# Fitting a minibinder to a DUF192 domain

How can a small protein grip a surface that mixes charged side chains, greasy ones and exposed backbone? This site, on a DUF192 domain-containing protein from Lentisphaerota, poses that problem. The target's loops present R76, F77 and W78, while a helical stretch offers L116, E119 and S120. Covering such a surface means burying hydrocarbon without stranding polar groups. All structures and binding changes here come from a computational model that scores predicted interfaces, and none is measured.

Target sequence: MKKILCLVLLLCLAGFAGEGKKARPQYWPLQIGEIFFARLELALNDSERSRGLMHRRELAEDQGMIFVFPQERVLRFWMKNTPLPLDVIFVNRQGVVVAAVHMPPEPPQQPGESDLEYESRLPTYSSGAAAQIAQELRSGMVSQLGLQAGDKISLDIEQLLSLINEE

Starting binder, 80 residues: GYFPEPEPDEEMDYDETIEELLEEAGDDEELLEKKIKKLKKKYSREQMINLFYRTAIWYDDNGNDPRLKLILKVLIKVLN

Predicted complex (target, then binder):
């Protein structure tokens, strides 16, 4: 039994090592209060985080985006090229909400307006404290869920952080 | 989505640069433009764009100070 167990373990480890590459999931499922977000898109790299929900015209109640940062820091978001009104929730490494705010859309970039002129009139929305996760959700979700700073969200932060290493 | 917050730069201290612009030019637009054009000759376009974003953060965090708005205005003019 001991010799067979050692041989089986070696074969299993070799097989898993060869097949153990993580596939990036399409969505991150998350329960917050009474709402199950089955279709949170992931933003895991600089390009995805910058793009966010740009140009989106619709979000269902279970849709949104979860942003994962490699290091905890004060985060800033904006509504550049984002016609859909959103709420954003900032969460620290312990899963605690540090800020939750509404982000209304801004007038789109106008003819003759340079990129810097457009960007200069966009408000930024700060976490105000160190956060590692942000979630952009359908407008009204913060109110509907009764979310406020100090609330805890059940997130597997280590699993989320492990996804960044596959960039 | 995520705002393009500048990382620290070893050649250009953005915060120190903003402080010097405020102290040395204040609300004098003509002097401010002269100083920003001098910075543009010394630093890359990428560094100057990062100065713009860092100044925008300062503007948001410091009660919408009109002197910071003036720095943004002149940066836009010089950088187009």
């Amino acid at each position: 039994m001991k010799k067979i167990l050692c041989l089986v373990l070696l074969l299993c480890l070799a097989g898993f090592a060869g097949e153990g590459k993580k596939a990036r999931p399409q969505y991150w499922p998350l329960q917050i209060g009474e709402i199950f977000f089955a279709r949170l898109e992931l933003a895991l790299n600089d390009s995805e985080r910058s793009r966010g929900l740009m140009h989106r015209r619709e979000l269902a109640e279970d849709q949104g985006m979860i942003f994962v940062f490699p290091q905890e820091r004060v985060l800033r978001f904006w509504m550049k090229n984002t016609p859909l009104p959103l709420d954003v929730i900032f969460v620290n490494r312990q899963g605690v909400v540090v800020a939750a705010v509404h982000m209304p859309p801004e007038p789109p970039q106008q003819p003759g307006e340079s990129d810097l002129e457009y960007e200069s009139r966009l408000p930024t929305y700060s976490s105000g404290a160190a956060a590692q996760i942000a979630q952009e959700l359908r407008s009204g979700m913060v109110s509907q869920l009764g979310l406020q700073a100090g609330d805890k969200i059940s997130l597997d932060i280590e699993q989320l952080l492990s996804l960044i290493n596959e960039e | 989505g995520y705002f393009p917050e500048p990382e620290p730069d070893e050649e250009m201290d953005y915060d120190e640069t903003i402080e010097e612009l405020l102290e040395e030019a204040g609300d004098d637009e003509e002097l401010l433009e002269k100083k920003i054009k001098k910075l543009k000759k010394k630093y890359s376009r990428e560094q100057m764009i990062n100065l713009f974003y860092r100044t925008a953060i300062w503007y948001d965090d410091n009660g919408n100070d009109p002197r910071l708005k003036l720095i943004l205005k002149v940066l836009i003019k010089v950088l187009n």

Each trial makes substitutions in the binder and is compared with the reference, the best design so far.

## Trial 1: F3G

The binder's F3, in its N-terminal loop, lies against target R76, F77, W78 and T124 and forms a backbone hydrogen bond with R76. With glycine here, the design scores far below the reference. The backbone bond survives, but the packing disappears, as does a salt bridge from binder E7 to target R73. Backbone pairing alone seems insufficient.

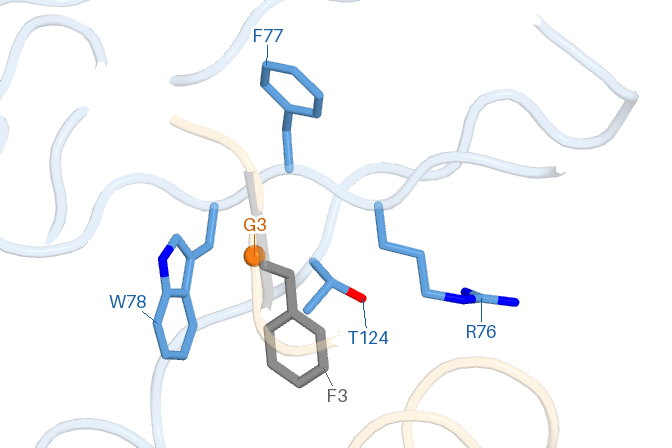
F3G beside target R76, F77, W78 and T124, with the old side chain gray, the new one orange and target residues blue. In every panel, a dashed line is a polar contact in that particular model; the text goes by what most predictions agree on, which may be fewer bonds.

## Trial 2: F3M

Methionine now replaces the same ring between target R76, F77, W78 and T124. Predicted binding is much weaker. M3 reaches R76 and W78 but misses F77 and T124, and binder P4 loses target W78. A flexible chain probably fills this space less well than a flat ring.

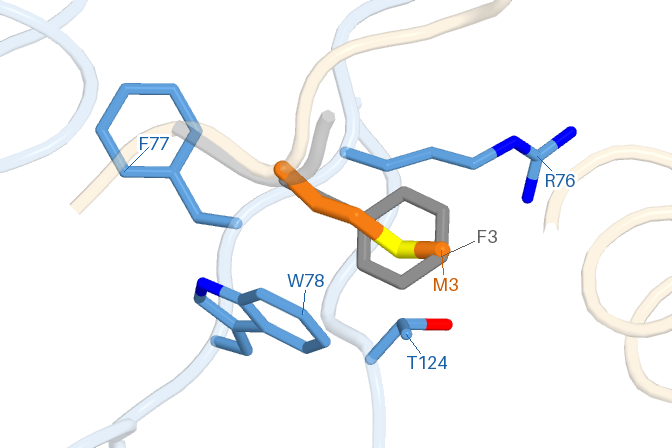
F3M with target R76, F77, W78 and T124.

## Trial 3: Y2L

Next along the binder's loop, Y2 rests against target R49, F69 and F77, with a backbone hydrogen bond to R49. The calculation favors leucine, and Y2L enters the reference. L2 keeps the same partners, so the contacts leave the gain unexplained. The bridge from binder E7 to target R73 is lost again, suggesting it is dispensable.

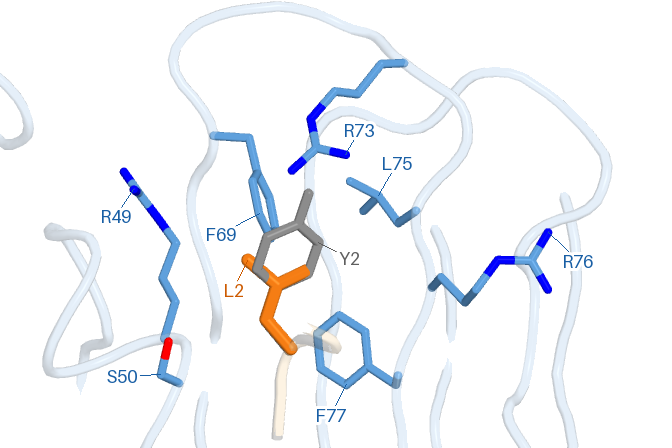
Y2L with target R49, F69 and F77.

## Trial 4: F3W and D60N

In this reference, binder F3 touches target R76, W78 and T124, while D60, in the binder's third helix, hydrogen-bonds to the side chain and backbone of T124. The double substitution is much less likely to bind, by the model. W3 adds contact with target F77, and N60 drops the backbone bond. The larger ring may be a poor fit, but this trial cannot separate the substitutions.

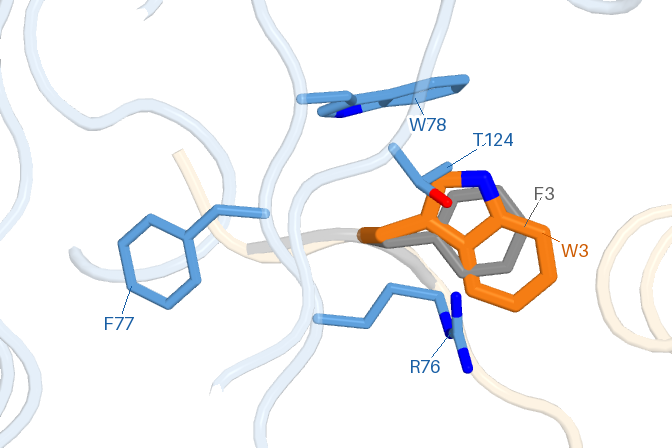
F3W with target R76, F77, W78 and T124.

## Trial 5: L2E and F3L

Both substitutions fall in the binder's loop, where L2 meets target R49, F69 and F77, and F3 meets R76, W78 and T124. The pair scores far below the reference. E2 adds a salt bridge to target R73, and L3 keeps the ring's partners and gains F77, although binder D60 loses its bond to the T124 backbone. Touching the same residues need not mean fitting them equally well.

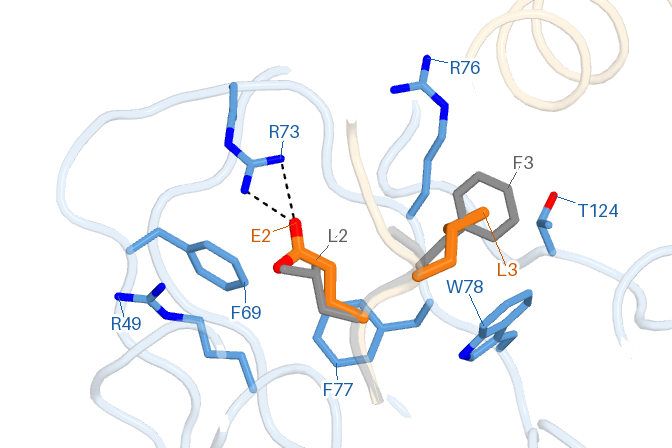
L2E and F3L with target R49, F69, R73, R76, F77, W78 and T124.

## Trial 6: D60N

Here only binder D60 changes, the residue bonded to the side chain and backbone of target T124. Predicted binding is stronger, and D60N is carried forward. N60 keeps these bonds and also nestles against T124. A neutral amide may be cheaper to bury than a carboxylate, and it can donate hydrogen bonds as well as accept them. This points to F3W as the likely liability in trial 4.

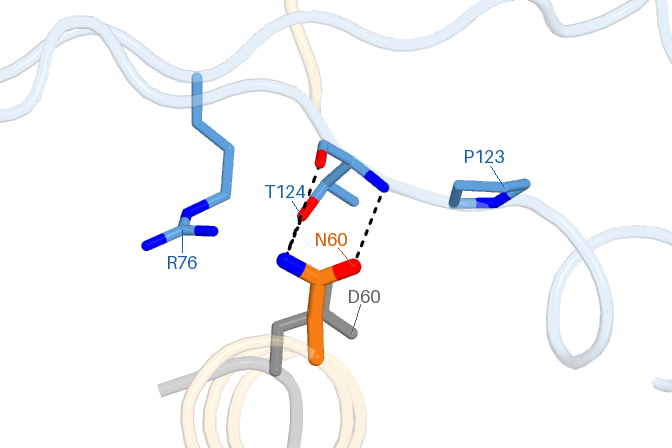
D60N with target R76, P123 and T124.

## Trial 7: N80I

The binder's last residue, N80, hydrogen-bonds to target S114. Isoleucine scores about level with the reference and is not kept. I80 only grazes S114, so the lost bond seems worth little, perhaps because water serves a chain end equally well.

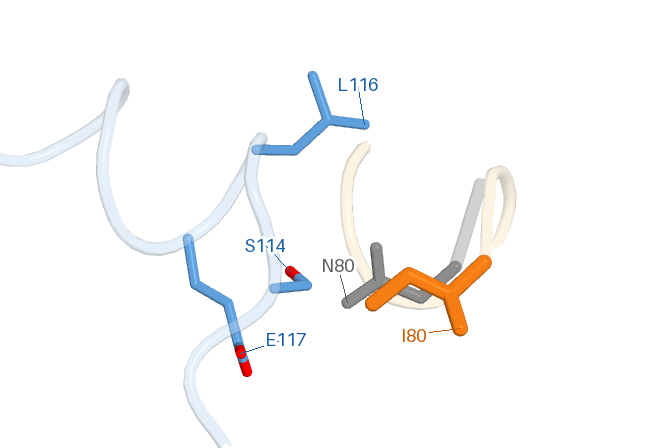
N80I with target S114, L116 and E117.

## Trial 8: L2E

Glutamate alone now replaces binder L2, which lies against target R49, F69 and F77. Predicted binding is essentially unchanged, and leucine stays. E2 preserves those contacts and bridges to target R73, which may offset the cost of placing charge beside aromatic rings. F3L becomes the likelier cause of the drop in trial 5, although that reference still had D60.

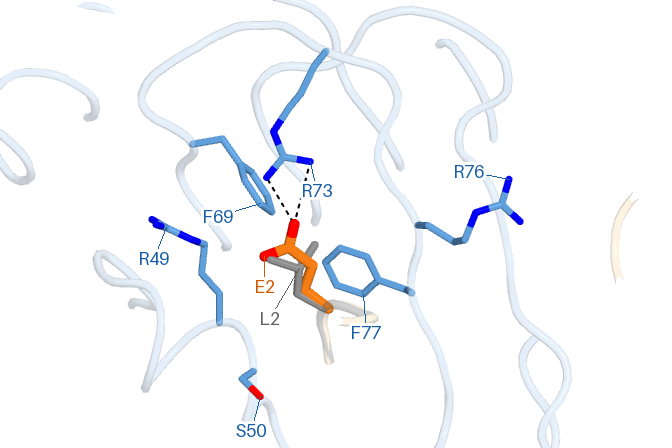
L2E with target R49, F69, R73 and F77.

## Trial 9: L2S and Y53R

Binder L2 contacts target R49, F69 and F77, while Y53, in the third helix, leans on target E119 and hydrogen-bonds to it. The calculation disfavors this pair. S2 no longer reaches F69, R53 trades tyrosine's contacts for a salt bridge to E119, and binder I49 loses target L116. Reduced packing at either site could be responsible, and a new bridge from binder E5 to target R76 does not make up for it.

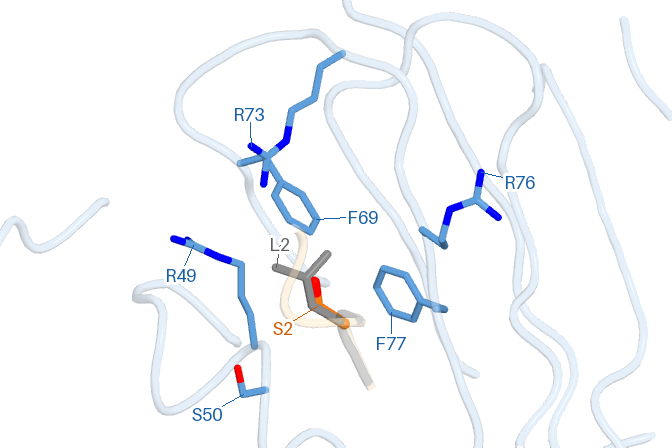
L2S with target R49, F69 and F77.

## Trial 10: G1P

The backbone of binder G1 hydrogen-bonds to target W78 and E136. With proline, the design is about as likely to bind, by the model, and glycine remains. P1 keeps the W78 bond and settles against target R51, M54 and W78, but loses the E136 bond. The gain and loss may cancel.

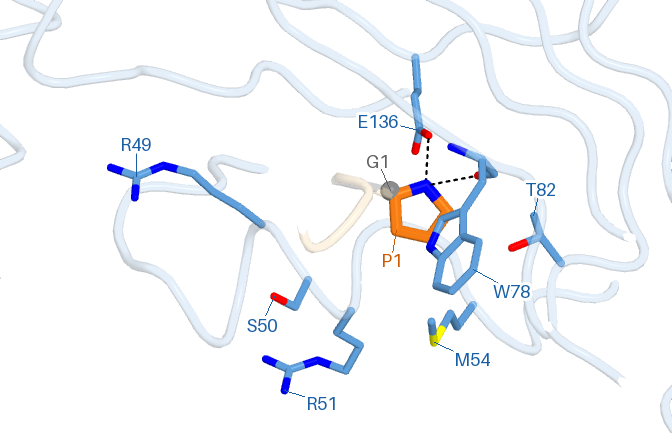
G1P with target R51, M54, W78 and E136.

## Trial 11: G1Y and F52K

Binder G1 bonds to target W78 and E136, and F52, in the third helix, covers target L116, E119 and S120. Predicted binding is far weaker after both are replaced. Y1 keeps its backbone bonds and spreads over target residues including M54, F67 and W78. K52 bridges to E119 but leaves S120, while binder I49 and L79 lose L116. Disrupted packing around L116 is a plausible cause, though neither substitution is tested alone.

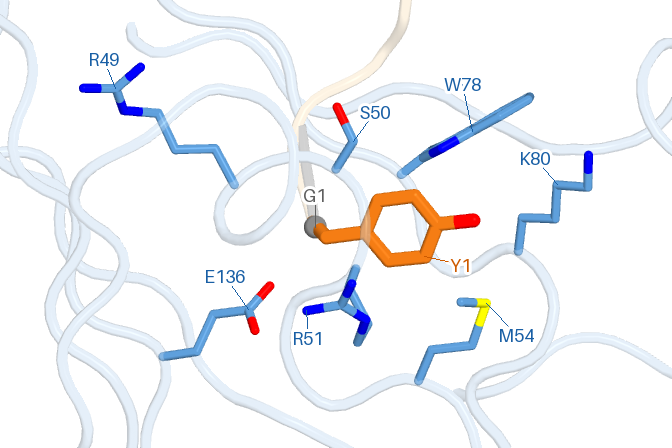
G1Y with target R51, M54, W78 and E136.

## Trial 12: P4K and F52M

The binder's P4 sits against target W78, and its F52 against L116, E119 and S120. This variant scores below the reference. K4 leaves W78 for a salt bridge with target D46, M52 retains only L116, and binder I76 shifts from L116 to S120. Each substitution removes a ring from a packed position, so either may contribute.

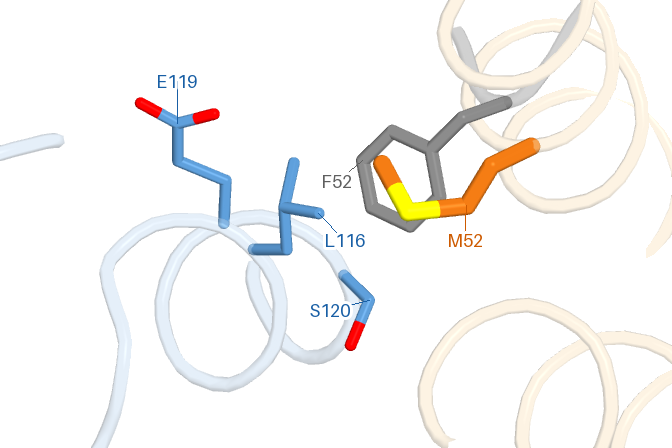
F52M with target L116, E119 and S120.

## Trial 13: D61G

From the binder's third helix, D61 forms a salt bridge with target R76. Glycine makes the design less likely to bind, by the model. G61 has no lasting contact, although binder E5 picks up R76. The cost could reflect the lost bridge, glycine's tendency to loosen helices, or both.

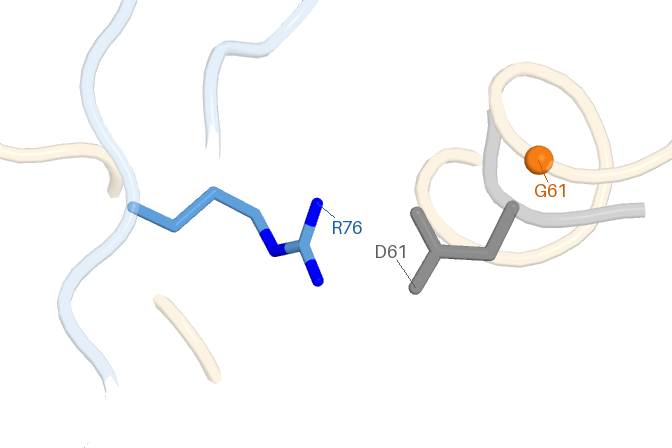
D61G with target R76.

## Trial 14: G1P and L68A

Proline again replaces binder G1, the backbone partner of target W78 and E136. Alanine replaces L68, which sits in the binder's fourth helix without a persistent target contact. The calculation strongly disfavors the pair and cannot place the binder reliably, so new contacts cannot be read. Since G1P alone was neutral, suspicion falls on L68A, which may weaken the binder's own fold.

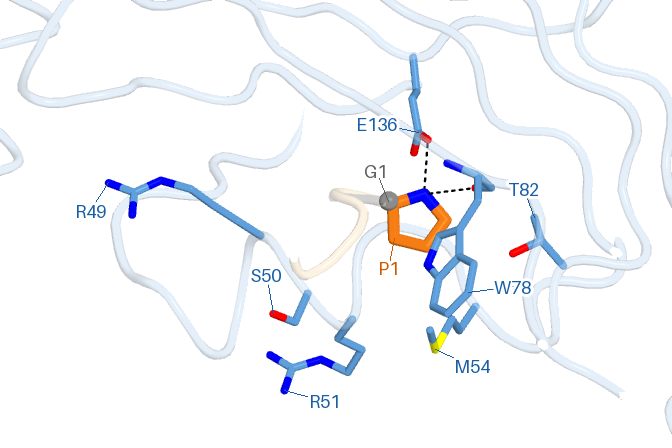
G1P with target R51, M54, W78 and E136.

## Trial 15: F52Y

This substitution adds a hydroxyl to the binder ring covering target L116, E119 and S120. The design scores far below the reference. Y52 hydrogen-bonds to the target backbone at L116 and S120, but loses E119, and binder I49 comes away from L116. Accommodating the hydroxyl probably disturbs a close fit, at a price the new bonds do not repay.

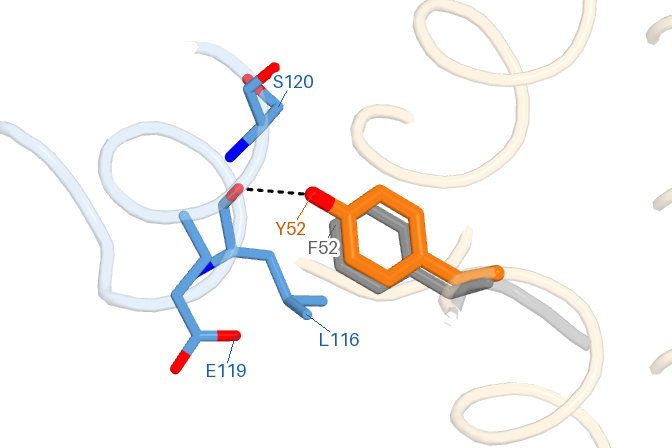
F52Y with target L116, E119 and S120.

## Trial 16: A56I and K69R

Neither A56, in the binder's third helix, nor K69, in its fourth, touches the target consistently. With both substitutions, predicted binding is stronger, and both are kept. I56 and R69 close around target S120, with R69 hydrogen-bonding to its side chain and backbone. Binder N60 gains target P123 but loses its bond to the T124 side chain, E5 bridges to target R76, and L79 leaves target L116. Fuller coverage of S120 is the likely benefit, though the credit cannot be divided.

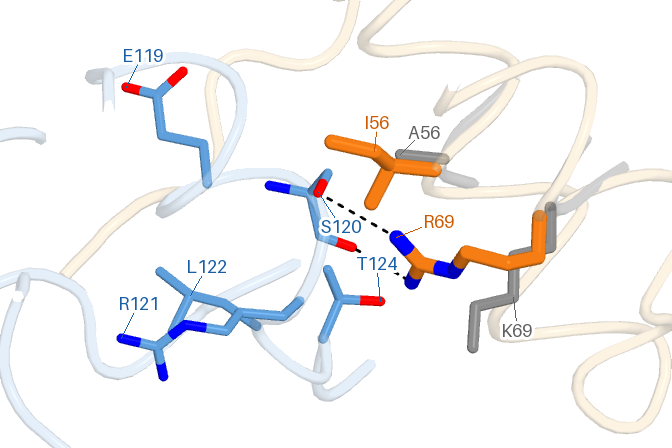
A56I and K69R with target E119, S120, R121, L122 and T124.

## The final design

The best design carries Y2L, A56I, D60N and K69R. It scores far above the starting binder, with a confidently predicted interface.

Final binder: GLFPEPEPDEEMDYDETIEELLEEAGDDEELLEKKIKKLKKKYSREQMINLFYRTIIWYNDNGNDPRLRLILKVLIKVLN

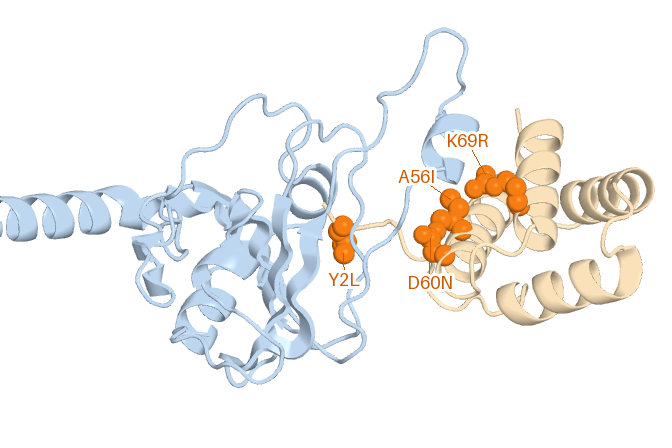
The final complex, with the target pale blue, the binder pale orange and side chains that differ from the start shown as orange spheres.

## What this target wants

The predictions favor an N-terminal binder loop that pairs its backbone with target R49, R76 and W78, and places phenylalanine at position 3 against R76, F77, W78 and T124. Binder position 2 is more permissive, with leucine or glutamate preferred over tyrosine, and position 1 accepts glycine or proline.

On the binder's helices, the model favors phenylalanine at 52 over target L116, E119 and S120, neutral asparagine at 60 beside T124, and aspartate at 61 facing R76. Isoleucine at 56 and arginine at 69 are favored together around S120. Binder P4, Y53 and L68 are worth retaining, on the weaker evidence of paired substitutions.

By these predictions, avoid replacing either phenylalanine, even with another aromatic residue, and avoid giving up close packing merely to gain a salt bridge or hydrogen bond.